Client: The target is the chloroplastic 30S ribosomal protein 3 from Cyanidiaceae, possibly just one domain of it: MKLKLKTVSSAHLLAIAVDQMLTATVFMPVTCYYFWPRTDAWNLLKTELESKVWIPISQRKQLLDEATHVINHWQNHAFLLVITGFLCYSS

The starting nanobody, numbered sequentially along its chain, is: QVQLVESGGGSVQAGGSLRLSCVASGDTFRLNNFGWFRQAPGKEREGVAALIKSGGSTYYADSVKGRFTVSLDNAKNTVYLQMNSLKPEDTALYYCAARPRFSPGYSGPINDYYWGQGTQVTVSA

Computed backbone of the complex, before any changes:
Amino acid sequence: MKLKLKTVSSAHLLAIAVDQMLTATVFMPVTCYYFWPRTDAWNLLKTELESKVWIPISQRKQLLDEATHVINHWQNHAFLLVITGFLCYSS
Amino acid sequence: QVQLVESGGGSVQAGGSLRLSCVASGDTFRLNNFGWFRQAPGKEREGVAALIKSGGSTYYADSVKGRFTVSLDNAKNTVYLQMNSLKPEDTALYYCAARPRFSPGYSGPINDYYWGQGTQVTVSA
């Protein structure tokens, strides 16, 4: 069983979901998409993955670690776009 | 909560130098994105320099590249902006901004910035 993060990003929005890879080209959705910068997105993704008891604990931890890296990378890139004037800042 | 306080502004002649300081206090351990912004009278606020604490990357607006340097003293929770070869067009109110890094234990907003009150820089011809 091979699980994979699916990500879609833009300057203002990051979306993360988990798919199951059935073949190299066929994927089945495991979770909904969750959206940042919503403050509840992380806990909702984590809770949905935990509710799926058929997911091995080691694979769930790996997916959540990967998601943390994706969020951090997106956060830094979005900040750069604000500094260079490509995005409006929020406060 | 985080508080940012800028200092080091003042009046100088063109060609002079100033160093701005931004002291962060409060829950500073999560701060990872630091930026300097400026706003001249009648103009929109613009980004000047940025520092990403993780990895140490820095970025500069084209108008200040080669003249300004941003740095972080992590022990003092202080971000500096060294401004050399100052020009009259650098005259503005300079603001420090900072944003926390996401981590699994963090429940706060990840795209909101903390802002300082600003420090005035005036460069005369």

Consultant: All structures and binding effects here are computed rather than measured, so they may be mistaken.

Client: What happens with R101L, F102L and D112Y together in the binder's CDR3?

Consultant: The modelled interface deteriorates sharply, leaving no reliable pose. Originally, binder Arg101 hydrogen-bonds to target Asn72, while Phe102 rests against target Trp42, Thr68 and Ile71 and makes backbone hydrogen bonds to Asn72 and Gln75. Asp112 only grazes the target. The three replacements cannot be judged separately.

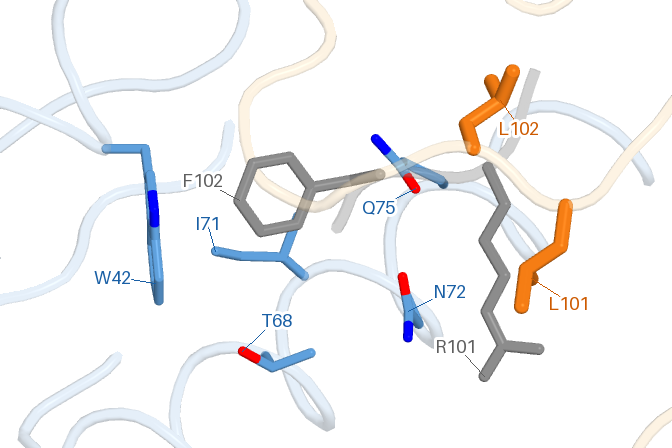
F102L and R101L near target Trp42, Thr68, Ile71, Asn72 and Gln75, with old side chains gray, new ones orange and target residues blue. The close-ups each come from a single predicted structure, whose polar contacts are dashed; the text goes by what most predictions agree on, which may be fewer bonds.

Client: And F102S, G108W and I110Q, again on the starting design?

Consultant: Here too the modelled interface deteriorates severely, with no dependable pose. Polar residues replace both Phe102 and Ile110, which lies against target Trp36 and Pro37, and Gly108 becomes bulky beside target Thr39. Lost hydrophobic contact or crowding could be responsible.

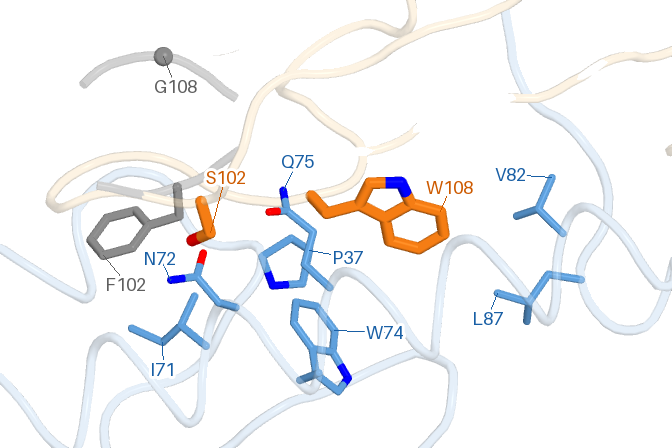
F102S and G108W with target Pro37, Ile71, Asn72, Trp74 and Gln75.

Client: What about D112E alone?

Consultant: The modelled interface improves. Binder Asp112 only brushes target Ser90, and the longer glutamate, with the same charge, makes no lasting contact, so the contacts do not explain the gain. This becomes the best design so far, and Glu112 is carried forward.

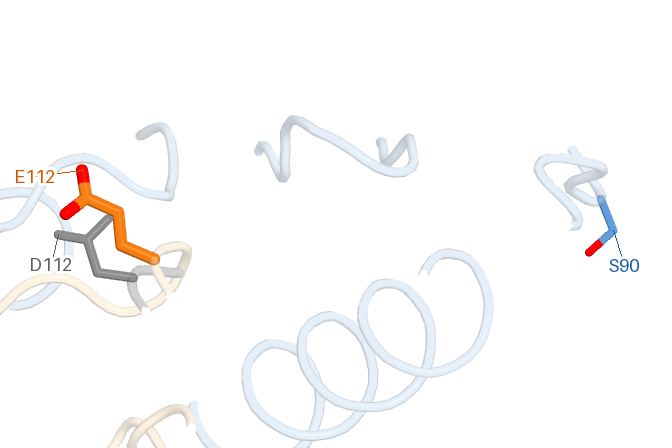
D112E beside target Ser90.

Client: How does P104V in CDR3 compare with that?

Consultant: It makes the modelled interface deteriorate. Proline and valine both sit against target Trp42, so the difference may lie in how proline's ring constrains the binder's loop.

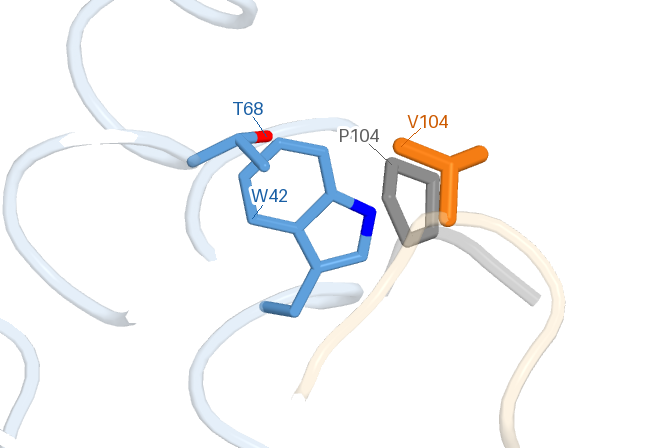
P104V with target Trp42 and Thr68.

Client: What does Y59V do in CDR2?

Consultant: The modelled interface deteriorates. Binder Tyr59 contacts target Leu80, and valine touches Ile83 and Thr84 as well. Elsewhere, binder Asn32 gains a hydrogen bond to target Asn76, while Arg101 stops leaning on target Asn72. Touching more residues need not mean a better fit, and the broad aromatic ring may suit this helix better.

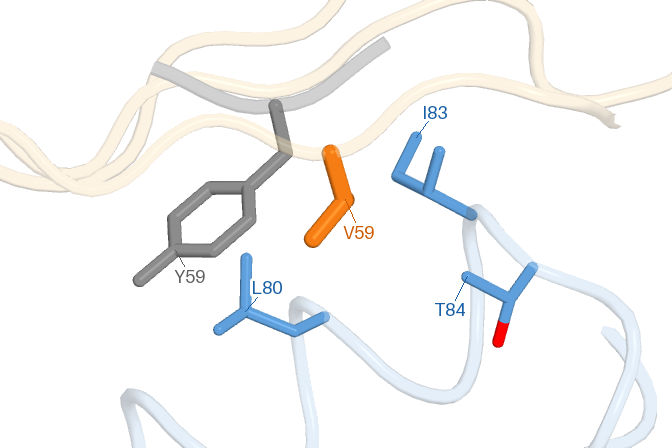
Y59V with target Leu80, Ile83 and Thr84.

Client: And P104A?

Consultant: A large deterioration of the modelled interface follows, and no pose is trustworthy. Alanine offers target Trp42 less surface than proline and leaves the binder's backbone freer, either of which could matter.

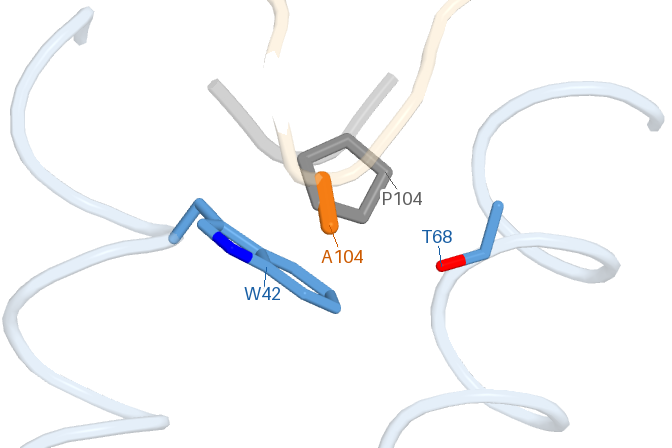
P104A near target Trp42 and Thr68.

Client: What comes of I110S in CDR3?

Consultant: The modelled interface deteriorates. In the best design so far, binder Ile110 nestles against target Trp36, Pro37 and Trp74, with a backbone hydrogen bond to Gln75. Serine only skims Pro37. Binder Pro104 gains contact with target Thr68, but Pro100 loses its backbone bond to target Gln75 and Arg101 its packing against Asn72. A small polar side chain seems unable to anchor the loop on this hydrophobic patch.

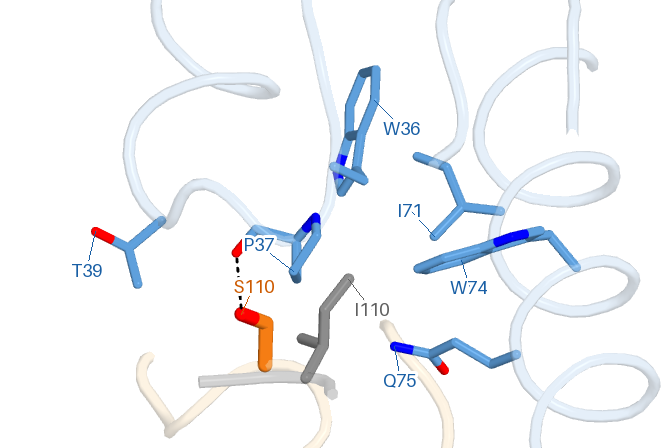
I110S with target Trp36, Pro37, Trp74 and Gln75.

Client: Suppose F34L, S54N and G108R are combined, one in each CDR?

Consultant: Together they make the modelled interface deteriorate. Binder residue 34 grazes target Phe79 either way, while residues 54 and 108 give up faint contacts with target Asn76 and Thr39. Binder Asn32 and Pro109 engage those two residues instead, but Phe102 loses its backbone bond to target Gln75 and Arg101 its packing against Asn72. No single replacement can be blamed.

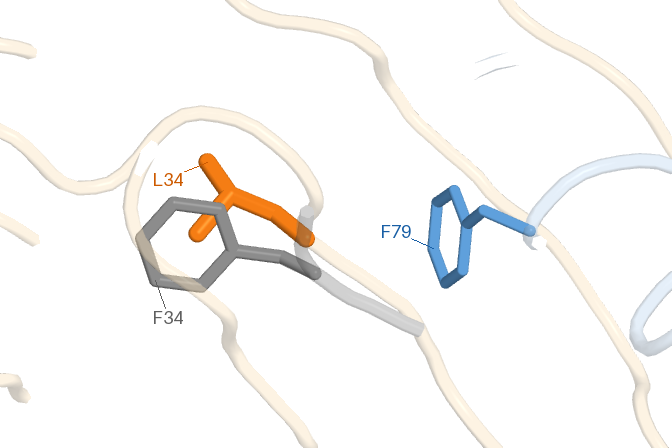
F34L beside target Phe79.

Client: How does N33L in CDR1 fare?

Consultant: The modelled interface deteriorates drastically, without a credible pose. Binder Asn33 hydrogen-bonds to target Asn76 and lies against Phe79. Leucine is similar in size but has no amide, which suggests that the polar pairing matters.

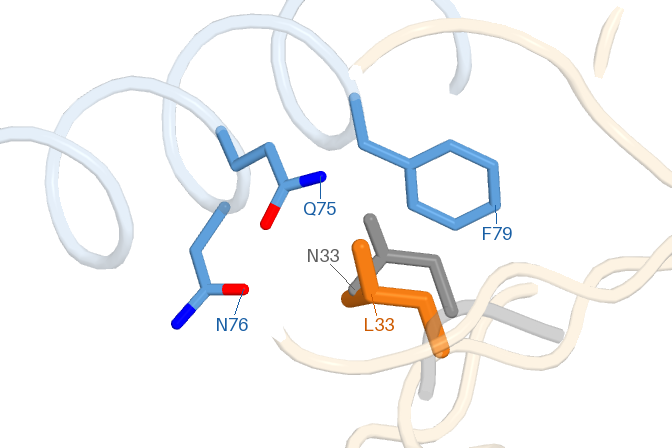
N33L with target Gln75, Asn76 and Phe79.

Client: What about N33H, A50Y and F102I together?

Consultant: The modelled interface again deteriorates greatly, and the pose is unresolved. Besides altering binder Asn33 and Phe102, this design puts a large ring at CDR2 position 50, where alanine sits against target Phe79 and Ile83. Crowding is plausible, but cannot be separated from the other changes.

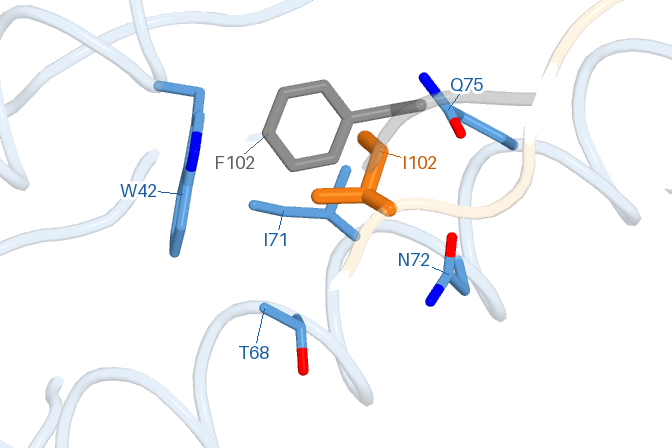
F102I with target Trp42, Thr68, Ile71, Asn72 and Gln75.

Client: And P104L?

Consultant: With leucine the modelled interface deteriorates steeply, giving no reliable pose. Small, branched and larger hydrophobic residues all fall short of proline beside target Trp42, so its ring shape or backbone constraint probably counts for more than hydrophobicity.

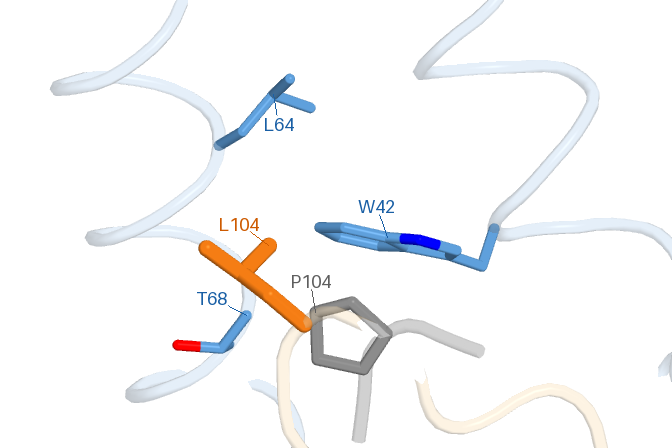
P104L with target Trp42, Leu64 and Thr68.

Client: What happens with F29L in CDR1, G55E in CDR2 and I110P?

Consultant: The modelled interface deteriorates. Binder residue 29 makes no lasting contact either way, while Glu55 and Asn32 gain hydrogen bonds to target Asn76. Pro110 keeps the backbone bond to target Gln75 but trades Trp36, Pro37 and Trp74 for Thr39. Binder Ile52 also leaves target Phe79, and Pro100 loses its bond to Gln75. The lost contacts may outweigh the new bonds, though no replacement is isolated.

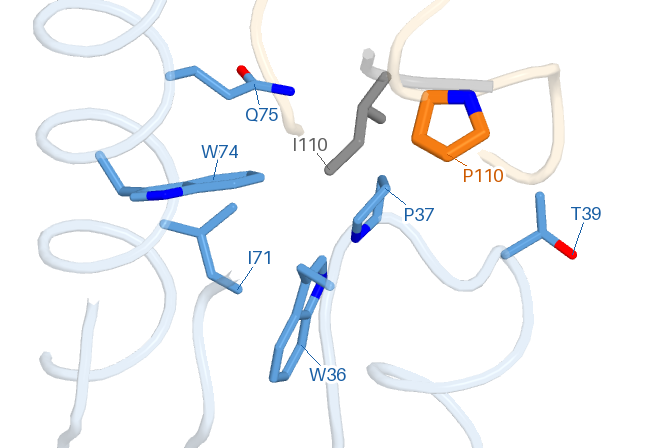
I110P with target Trp36, Pro37, Thr39, Trp74 and Gln75.

Client: What does F102L do by itself?

Consultant: It is enough to make the modelled interface deteriorate sharply, with no convincing pose. Leucine is hydrophobic too, so target Trp42, Thr68 and Ile71 appear to favor phenylalanine's larger, flat ring. That fits the serine and isoleucine designs, although they carry other replacements.

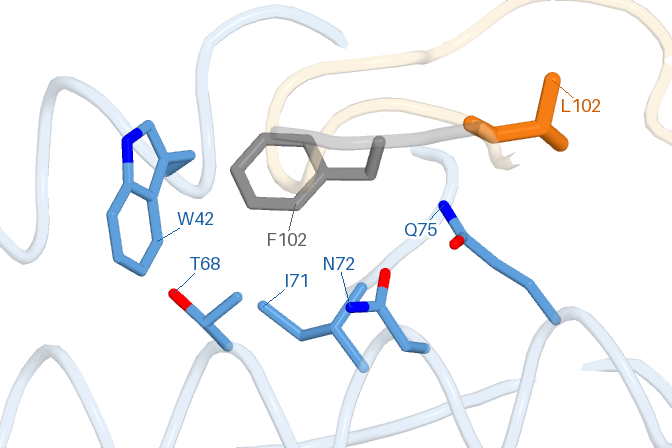
F102L with target Trp42, Thr68, Ile71, Asn72 and Gln75.

Client: And P109G in CDR3?

Consultant: The modelled interface deteriorates. A faint contact with target Thr39 gives way to one with Gln75, and binder Asn32 gains a bond to target Asn76. These shifts explain little, but glycine may loosen the loop next to Ile110.

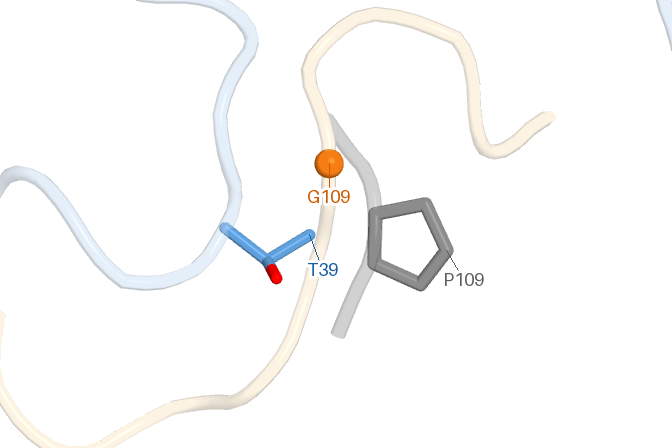
P109G near target Thr39.

Client: How about P100Q, S107T and N111L, all in CDR3?

Consultant: This combination improves the modelled interface. Binder Gln100 preserves the backbone bond to target Gln75, and Thr107, like serine, just brushes target Thr39. Leu111 keeps asparagine's contact with target Pro37 and adds Trp74, although binder Ile52 loses contact with target Phe79. Extra hydrophobic packing is a plausible cause, but the credit belongs to the set. All three join Glu112 in the best design so far.

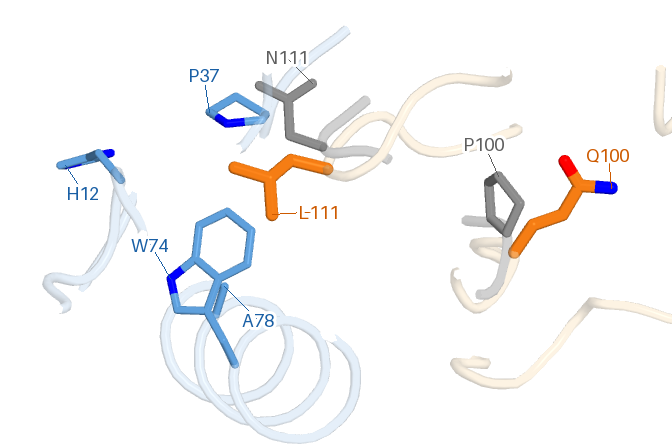
N111L and P100Q with target His12, Pro37, Trp74 and Ala78.

Client: What does I110T do on that background?

Consultant: It causes the modelled interface to deteriorate. Threonine is branched like isoleucine, but smaller and polar, and it leaves target Trp36, Pro37 and Trp74, only grazing Gln75. Binder Pro104 picks up target Thr68, but Arg99, Gln100 and Arg101 lose contacts with target Phe79, Gln75 and Asn72 respectively. As with serine, the loop seems to lose an anchor.

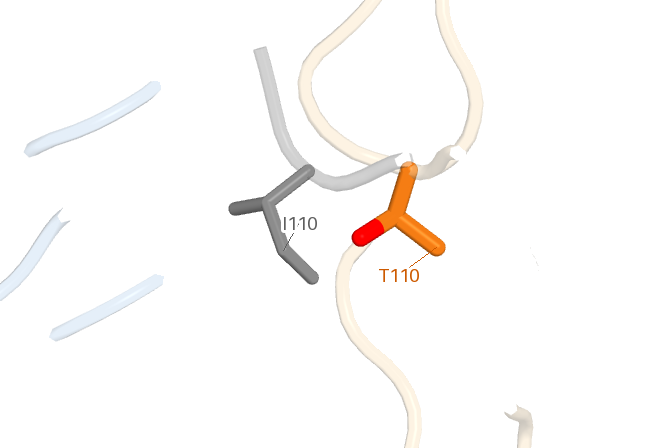
I110T, with the old binder laid onto the new pose and no target residue close enough to be drawn.

Client: And Y113I in CDR3?

Consultant: The modelled interface improves, so Ile113 is kept. Tyrosine and isoleucine both lie against target Phe79 and Val82. The compact, nonpolar side chain may fit them more snugly, but the contacts alone do not show why.

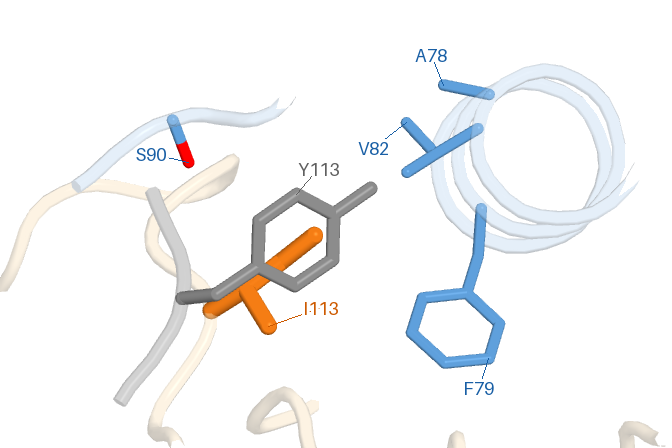
Y113I with target Ala78, Phe79, Val82 and Ser90.

Client: Which design is best overall?

Consultant: The one carrying P100Q, S107T, N111L, D112E and Y113I. Its modelled interface is confidently placed and greatly improved over the start: QVQLVESGGGSVQAGGSLRLSCVASGDTFRLNNFGWFRQAPGKEREGVAALIKSGGSTYYADSVKGRFTVSLDNAKNTVYLQMNSLKPEDTALYYCAARQRFSPGYTGPILEIYWGQGTQVTVSA

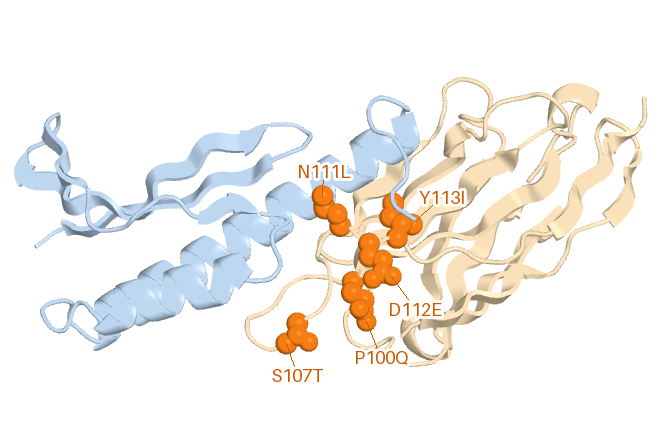
The whole final complex, with the target pale blue, the binder pale orange and side chains that differ from the start as orange spheres.

Client: So what does this target want from a binder?

Consultant: The predictions favor a CDR3 anchored on two largely hydrophobic patches. One takes aromatic Phe102 against target Trp42, Thr68 and Ile71, with rigid Pro104 also on Trp42. The other takes Ile110 against target Trp36, Pro37 and Trp74, with Leu111 alongside as part of a favorable set. Binder residues 100, 102 and 110 make backbone hydrogen bonds to target Gln75.

Along the target's helix, they favor polar Asn33 facing Asn76, aliphatic Ile113 on Phe79 and Val82, and tyrosine over valine at binder position 59. Framework Phe37, Arg45 and Trp115 meet target Tyr89, though none is varied here. Glutamate is preferred to aspartate at binder position 112, for unclear reasons.

The predictions argue against losing the binder's ring at 102, the proline at 104 or 109 or the amide at 33, and against small polar residues at 110. An added hydrogen bond to target Asn76 does not by itself signal a better design.